# Mutating a nanobody against a Bifidobacteriaceae N-acetyltransferase

Target, an N-acetyltransferase from Bifidobacteriaceae: MTEYTYRIAGEHDLRAITDIYNAAVIAGGSSADLSPRTLEQRKVWVESHQDPYAVFVVEAADDDGNPQAVGFGALSVFYDRAGYDGVTDLAYYVDPAWQGKGVGTYTLTKLLEECRKRNMRKACGIIFADNAGSIALMRRFGFTQFGLMPAAATDSTGTMRDMSYWYLDL

Starting nanobody, numbered sequentially along the chain: EVQLVESGGGLVQPGGSLTLSCAASGFTVSDYVMAWYRQAPGKKRELVAAIIIDGSTYYMDSVKGRFTISRDNAKNSVYLQMNSLRAEDTAVYYCARNNKDSSGSLSWGQGTLVTVSS

Predicted complex (target, then binder):
């Protein structure tokens, strides 16, 4: 049984975060970015997360017992207006080699624990409507869908996709 | 049937060059995002370069200026030109294609070994 840990992301994690994110971009279906991001673009994104917002790295042991990043998650600003303080937009991404091994569930569990520690009011998920894995996670964790935007965005595959909007009261 | 067949790997000295090829069948390369990944011994597979449907390209920082991804639609192939090779470039290199499915899966070739040593 694989044991996961998580911690606040530091500068040492930028390459792993960038690689995990770009794998999702290349595969399509989970990000509206059309092309992979540079290390500098992801550095800017990570550094933009100021308390109470944050980025976390999820780790597991590799075949040699050494820690490796297998996913990352974030508590991001939902919308840049002070009236939205305490509402966070959740993000989580799983290394492709670790898909289907509970990393997504672990990450979302820890993001919600962090939301409560940081006194967040609501957590949001903004998810392509055909992303069955993420939709299943939203439902499993008790999120309520509050929107659907038809033909909202494309991803790297060129596919126009609907976007679903979910929240959880904390 | 989707197939990706890599070739062109081998042993090369530091500072040398290699061209990797990925011959594709069962789909048209220009309709998909195509990428090169590599996996060094004891490390996880990492994205090296990608070519997007519109032809724009991406490179990981450590290979920028040294590696060039390209595609040849007439031969239905993708290439990775690797120049100024370094010991840390030693890895099995994999060609990959996005599958355009809702699960975000990739199709992979079997890989071609590049060894950079003096």

All structures and outcomes here are computed predictions, and none has been confirmed by experiment.

## 1. S103→P + G104→E

The CDR3 variant S103→P + G104→E comes out far ahead of the starting nanobody in the prediction and becomes the parent sequence. S103 has no consistent partner, and G104 only grazes target A27 and G28. P103 instead rests against target G29, D130 and N131, while E104 makes a main-chain hydrogen bond with the backbone of target G28, lies against S30 and hydrogen bonds to N131. Proline restricts the backbone and may hold its neighbour in place, though the two contributions cannot be separated here.

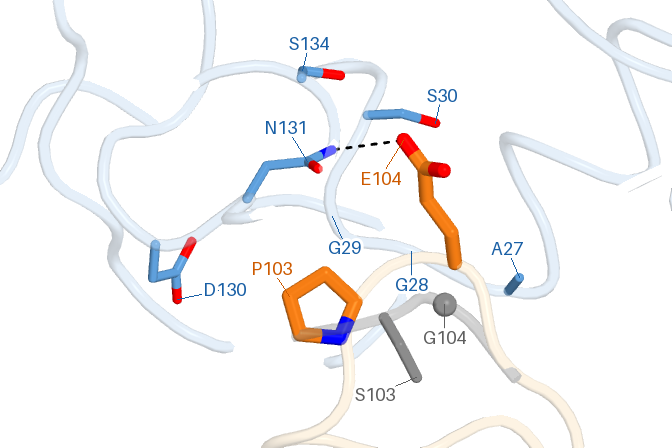
G104→E and S103→P, with old side chains in gray and new ones in orange, beside target residues in blue, including G28, G29, S30, D130 and N131. Here and below, any dashes link polar atoms that lie close in one sampled model; the discussion ignores those that don't recur across predictions.

## 2. V33→T + N98→Y + K100→Q

Predicted affinity is much lower with V33→T + N98→Y + K100→Q. In the parent sequence, V33 contacts target I26 and S156, N98 hydrogen bonds to both, and K100 hydrogen bonds to target T157 and R161. The variant cannot be placed reliably, so its contacts are unknown. Tyrosine may be too large at 98, or threonine too polar beside the target's isoleucine.

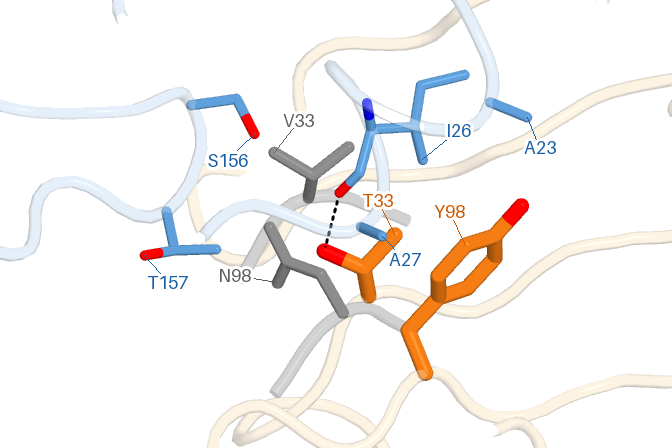
N98→Y and V33→T, shown with target I26, A27, S156 and T157.

## 3. Y58→F + K100→R

Y58→F + K100→R is predicted to impair binding. Phenylalanine keeps the ring against target P36 but lacks the hydroxyl that hydrogen bonds to target N22. R100 retains the positive charge, yet only brushes target T157, T159 and R161, without the hydrogen bonds of K100. Binder P103 also leaves target D130 and N131. Both mutations look conservative, and either could be responsible.

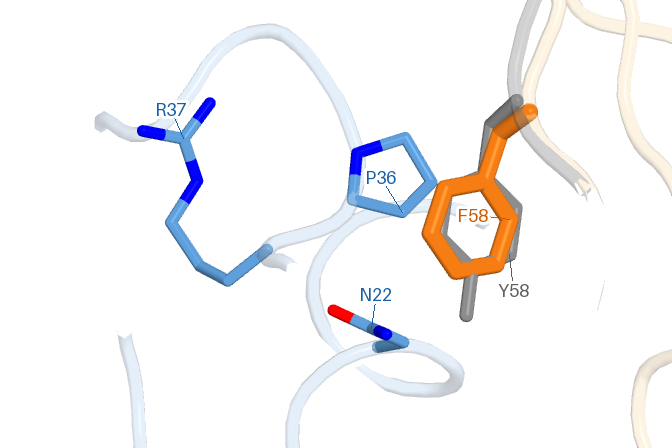
Y58→F, shown with target N22, P36 and R37.

## 4. N98→V + P103→A

The variant N98→V + P103→A is expected to be a much weaker binder. Valine sits against target I26 and A27, but the asparagine's hydrogen bonds are gone. A103 keeps none of the proline's contacts with target G29, D130 and N131. The nanobody shifts, and new framework contacts, including a salt bridge from its K43 to target D62, apparently do not compensate.

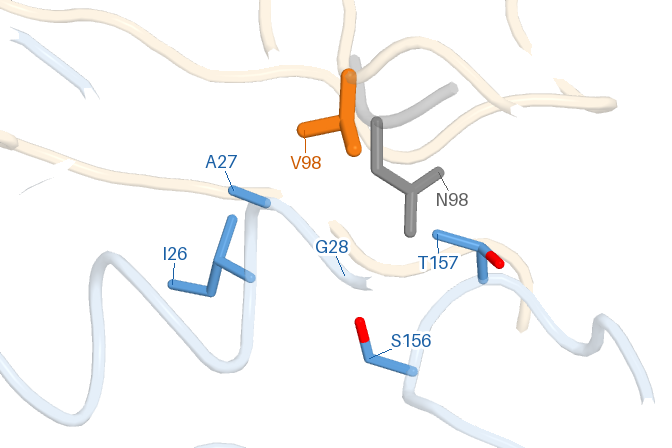
N98→V, shown with target I26, A27, G28, S156 and T157.

## 5. P103→A + E104→G

With P103→A + E104→G, the nanobody falls far behind in the prediction. A103 merely skims target Q99, and G104 gives up the hydrogen bonds to target G28 and N131 along with the packing against S30. Binder N98 and K100 also lose hydrogen bonds to target S156 and T157, respectively, suggesting that the proline and glutamate help position the rest of CDR3.

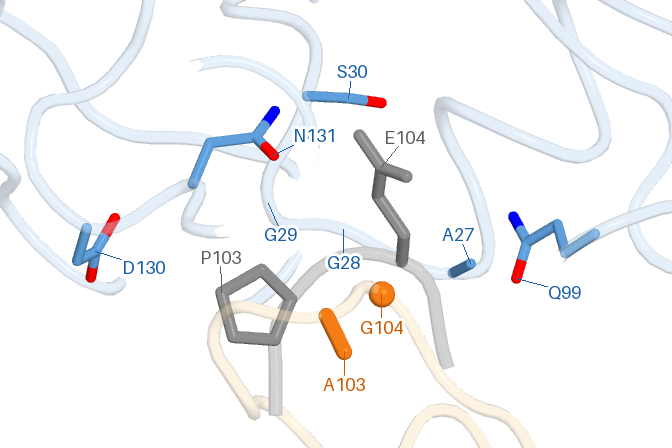
E104→G and P103→A, shown with target A27 to S30, Q99, D130 and N131.

## 6. N98→R + P103→L + S105→N

N98→R + P103→L + S105→N is predicted to be severely damaging. No dependable complex emerges, leaving only the parent sequence to reason from. There, S105 hardly reaches target A27, whereas N98 and P103 are closely engaged. A long arginine could crowd target I26 and A27, and leucine would remove the proline's restraint on the loop.

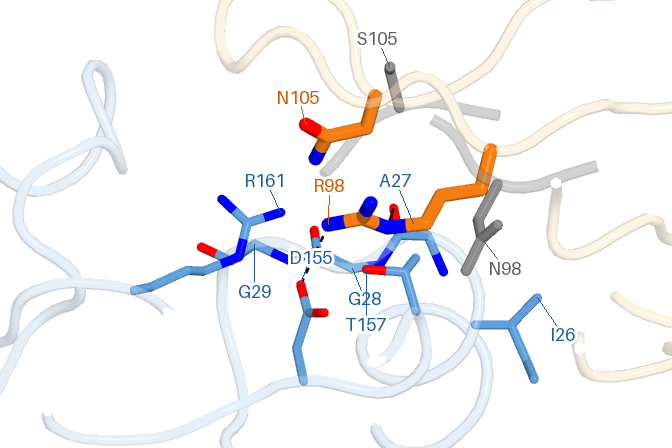
N98→R and S105→N, shown with target I26 to G29, D155, T157 and R161.

## 7. D31→S + I52→L + N98→A

D31→S + I52→L + N98→A is predicted to improve binding, and this variant becomes the parent sequence. In CDR2, L52 reaches target P36 as well as S35, which I52 already touches. In CDR1, residue 31 loses only a marginal contact with target T157. A98 stays against target A27 but gives up the hydrogen bonds to I26 and S156, so these appear dispensable in this combination.

Elsewhere, binder A50, Y58 and D61 gain packing against target I26, N22 and R15, respectively. The nanobody may be settling more closely along this helix, though no single mutation can take the credit.

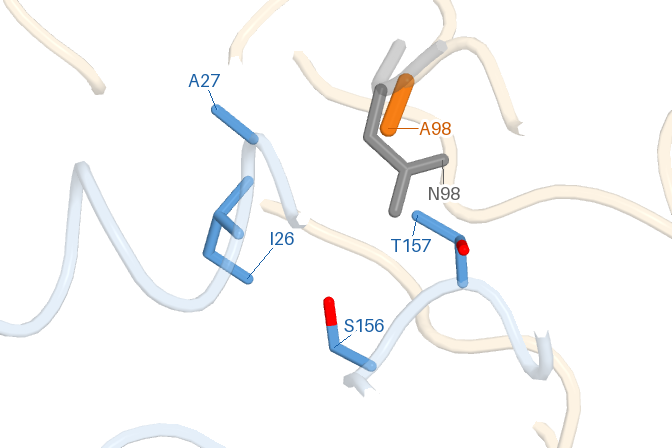
N98→A, shown with target I26, A27, S156 and T157.

## 8. I53→Q + E104→H

Against the new parent sequence, I53→Q + E104→H has much lower predicted affinity. Q53 trades packing against target T157 for a hydrogen bond to its backbone. H104 keeps the main-chain bond to target G28 and adds hydrogen bonds to G29 and S30. These contacts do not readily explain the drop. Possible costs are the lost hydrogen bond from binder K100 to target R161 and the approach of binder E46 to the similarly charged target D19.

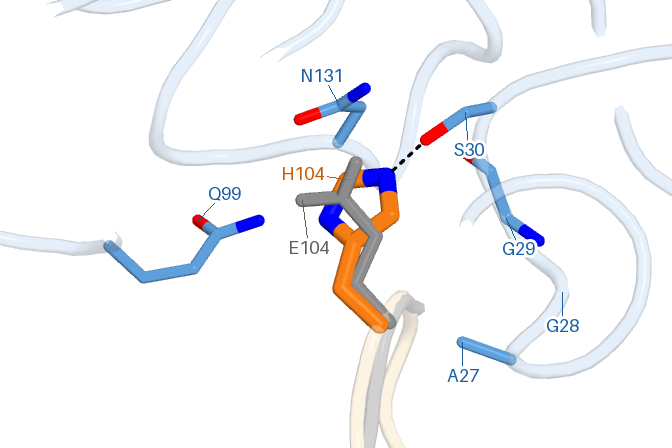
E104→H, shown with target A27 to S30, Q99 and N131.

## 9. Y58→F + N99→H + P103→T

A far weaker binder is expected from Y58→F + N99→H + P103→T. Its position on the target is uncertain. In the parent sequence, Y58 lies against target N22 and P36, N99 is peripheral, and P103 meets target G29, D130 and N131. Losing the proline is a plausible cause, but the other mutations may contribute.

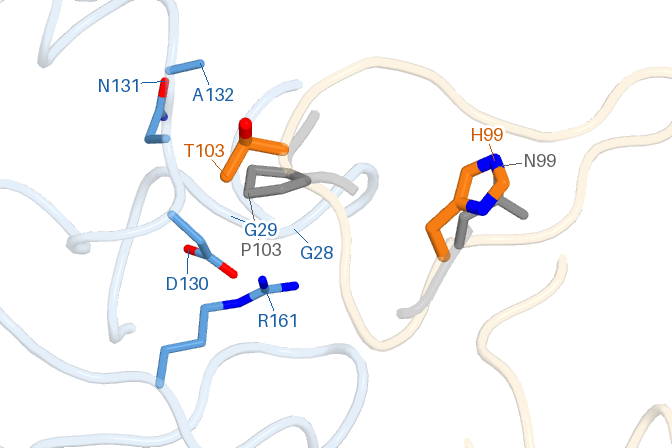
P103→T and N99→H, with the variant overlaid on the parent sequence's pose near target G29, D130, N131 and R161.

## 10. A50→L + E104→D

A50→L + E104→D is predicted to impair binding greatly, and yields no trustworthy binding mode. A50 already touches target I26, so there may be no room for leucine. Aspartate preserves the charge of E104 but is one methylene shorter, which could disturb the fit against target G28 and S30.

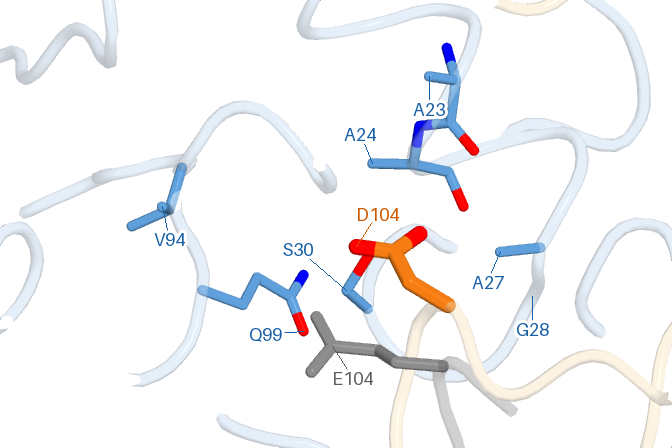
E104→D, with the variant overlaid on the parent sequence's pose near target A27, G28, S30 and Q99.

## 11. S31→K + P103→A

The pair S31→K + P103→A comes out far behind in the prediction. Neither serine nor lysine at 31 holds a lasting contact, which points to 103 as the likelier cause. Alanine there loses target G29, D130 and N131, and the unchanged binder E104 lets go of target G28 and S30. This supports the idea that proline positions the next residue.

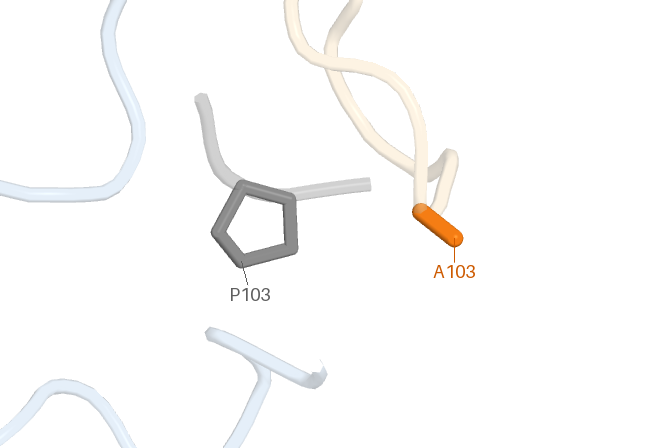
P103→A, with the parent nanobody overlaid on the new pose and no target residue near enough to draw.

## 12. V33→M + Y58→L + A98→F

Predicted affinity drops sharply with V33→M + Y58→L + A98→F. The modelled complex is too uncertain to read contacts from. V33 and A98 are small residues lying directly against target I26 and A27, so larger ones may hold the nanobody off the helix. Leucine at 58 also removes the flat ring that meets target N22 and P36.

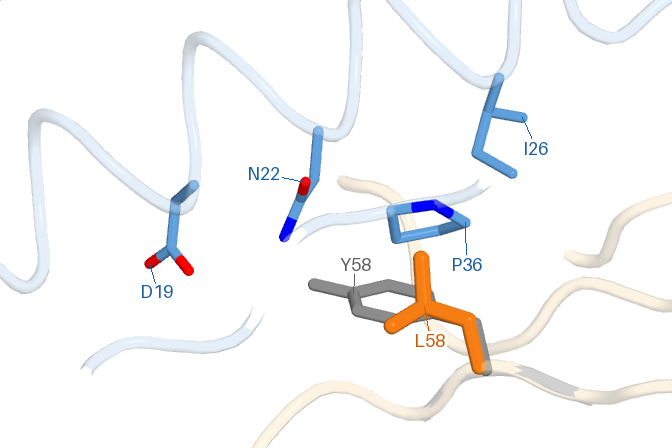
Y58→L, with the variant overlaid on the parent sequence's pose near target D19, N22, I26 and P36.

## 13. K100→G + P103→S + E104→G

Together, K100→G + P103→S + E104→G are predicted to be highly damaging. Returning 103 and 104 to their starting residues leaves them only glancing contacts with target Q99, A27 and G28, and G100 loses the backbone hydrogen bond to target R161. Binder S102 picks up target D130, but this seems a poor exchange, particularly in a loop that the glycines probably make more flexible.

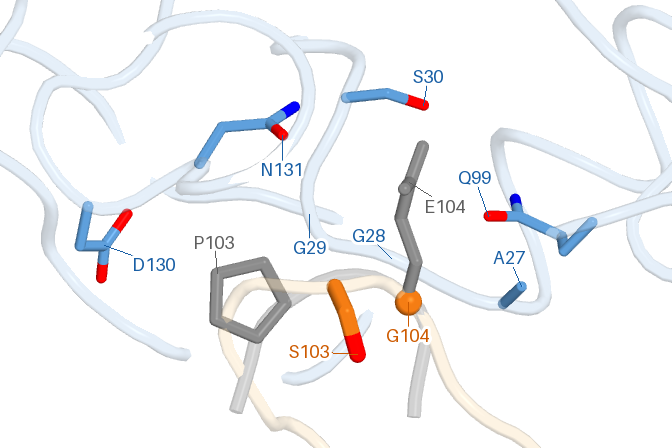
E104→G and P103→S, shown with target A27 to S30, Q99, D130 and N131.

## 14. A98→N + P103→A + E104→G

The prediction puts A98→N + P103→A + E104→G far behind the parent sequence. N98 recovers its hydrogen bond to the backbone of target I26. However, A103 disengages, G104 loses its hold on target G28 and S30, and binder K100 no longer bonds to target R161. The restored asparagine does not appear to offset these losses.

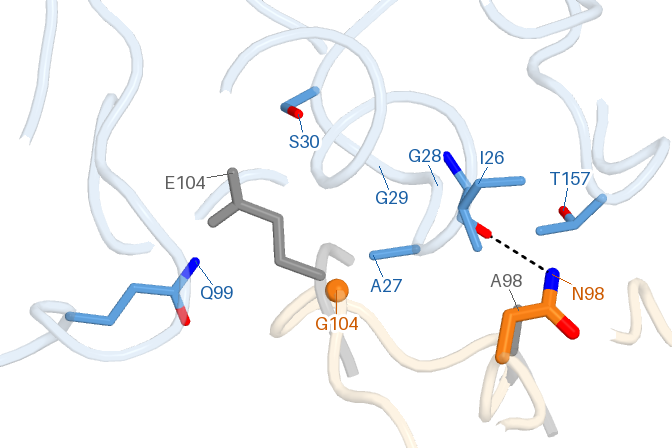
E104→G and A98→N, shown with target I26 to S30, Q99 and T157.

## 15. L52→T + E104→G

L52→T + E104→G is expected to give a much weaker binder. The shorter, polar T52 loses the leucine's packing against target S35 and P36. With P103 still present, G104 keeps the main-chain bond to target G28, but no longer lies against S30, and the proline exchanges target N131 for R161. Proline and the backbone bond therefore seem insufficient when side-chain packing is lost at both 52 and 104.

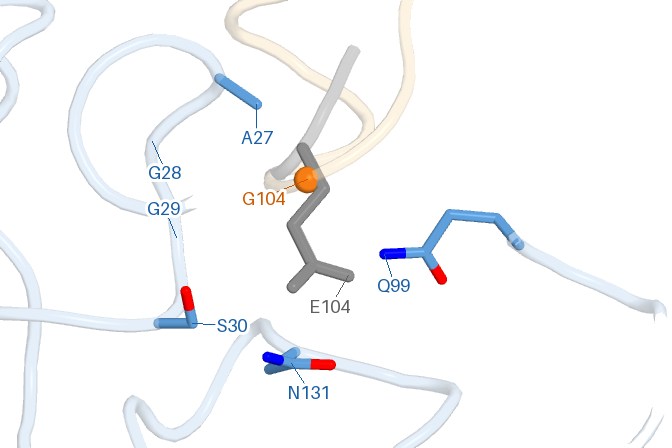
E104→G, shown with target A27 to S30, Q99 and N131.

## 16. K100→D + P103→S + E104→G

For K100→D + P103→S + E104→G, predicted affinity is far lower. The variant finds no convincing placement on the target. It lacks the proline and glutamate that engage target G28 to S30, as does variant 13, so the effect of reversing the charge at 100, near target R161, cannot be judged separately.

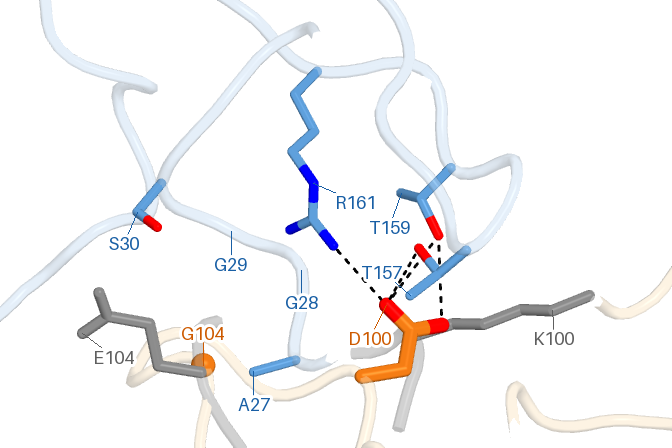
K100→D and E104→G, shown with target A27 to S30, T157, T159 and R161.

## 17. E104→D + S105→Y + L106→Y

E104→D + S105→Y + L106→Y is predicted to impair binding severely. The tyrosines extend beyond their predecessors' contact with target A27, with Y105 reaching target G29 and Y106 reaching target P96. But the nanobody shifts: D104 has no stable partner, P103 leaves target G29 and D130, and K100 loses target R161. The new aromatic contacts may come at the expense of a better loop arrangement, or the shorter acid may itself release the loop.

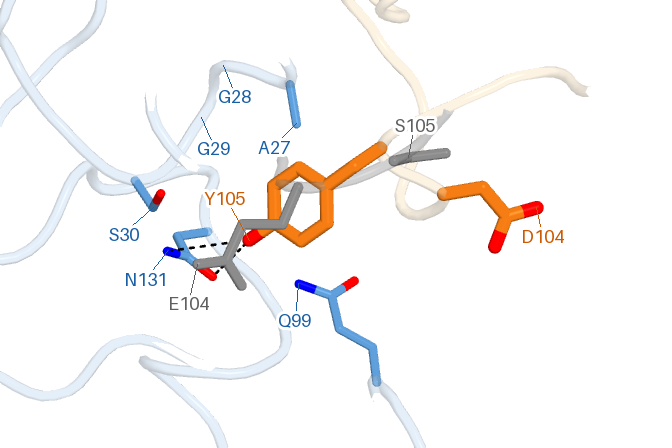
E104→D and S105→Y, with the parent nanobody overlaid on the new pose near target A27 to S30, Q99 and N131.

## The final design and what the target favors

Variant 7, which carries D31→S + I52→L + N98→A + S103→P + G104→E relative to the start, is the best overall. It has a confidently modelled interface and comes out far ahead of the starting nanobody in the prediction.

Final sequence: EVQLVESGGGLVQPGGSLTLSCAASGFTVSSYVMAWYRQAPGKKRELVAAILIDGSTYYMDSVKGRFTISRDNAKNSVYLQMNSLRAEDTAVYYCARANKDSPESLSWGQGTLVTVSS

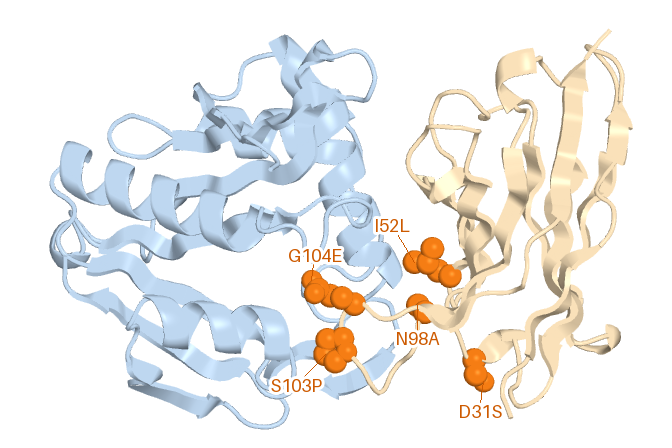
The whole final complex, with the target in pale blue, the nanobody in pale orange and side chains that differ from the start as orange spheres.

Above all, the predictions favor proline at binder position 103 and glutamate at 104. The proline sits against target G29, D130 and N131, while the glutamate pairs its backbone with target G28 and lies along S30. Every variant that replaces either is predicted to be much weaker, although none changes just one residue.

Along the target's helix, the favored surface is compact and nonpolar: binder V33, L47 and A50 meet target I26, and binder A98 and L106 meet target A27. Leucine at 52 and tyrosine at 58 cover target S35, P36 and N22, while isoleucine at 53 rests against target T157. Binder K100 adds a backbone hydrogen bond to target R161. Framework K44 and D61 form salt bridges with target D95 and R15, though no mutation tests their value.

The predictions argue against combinations that put bulky residues at 33, 50 or 98, shorten the side chain at 104, or loosen CDR3. Extra hydrogen bonds or aromatic contacts are no guarantee of higher predicted affinity, and preserving the loop's fit against target G28 to S30 appears to matter more.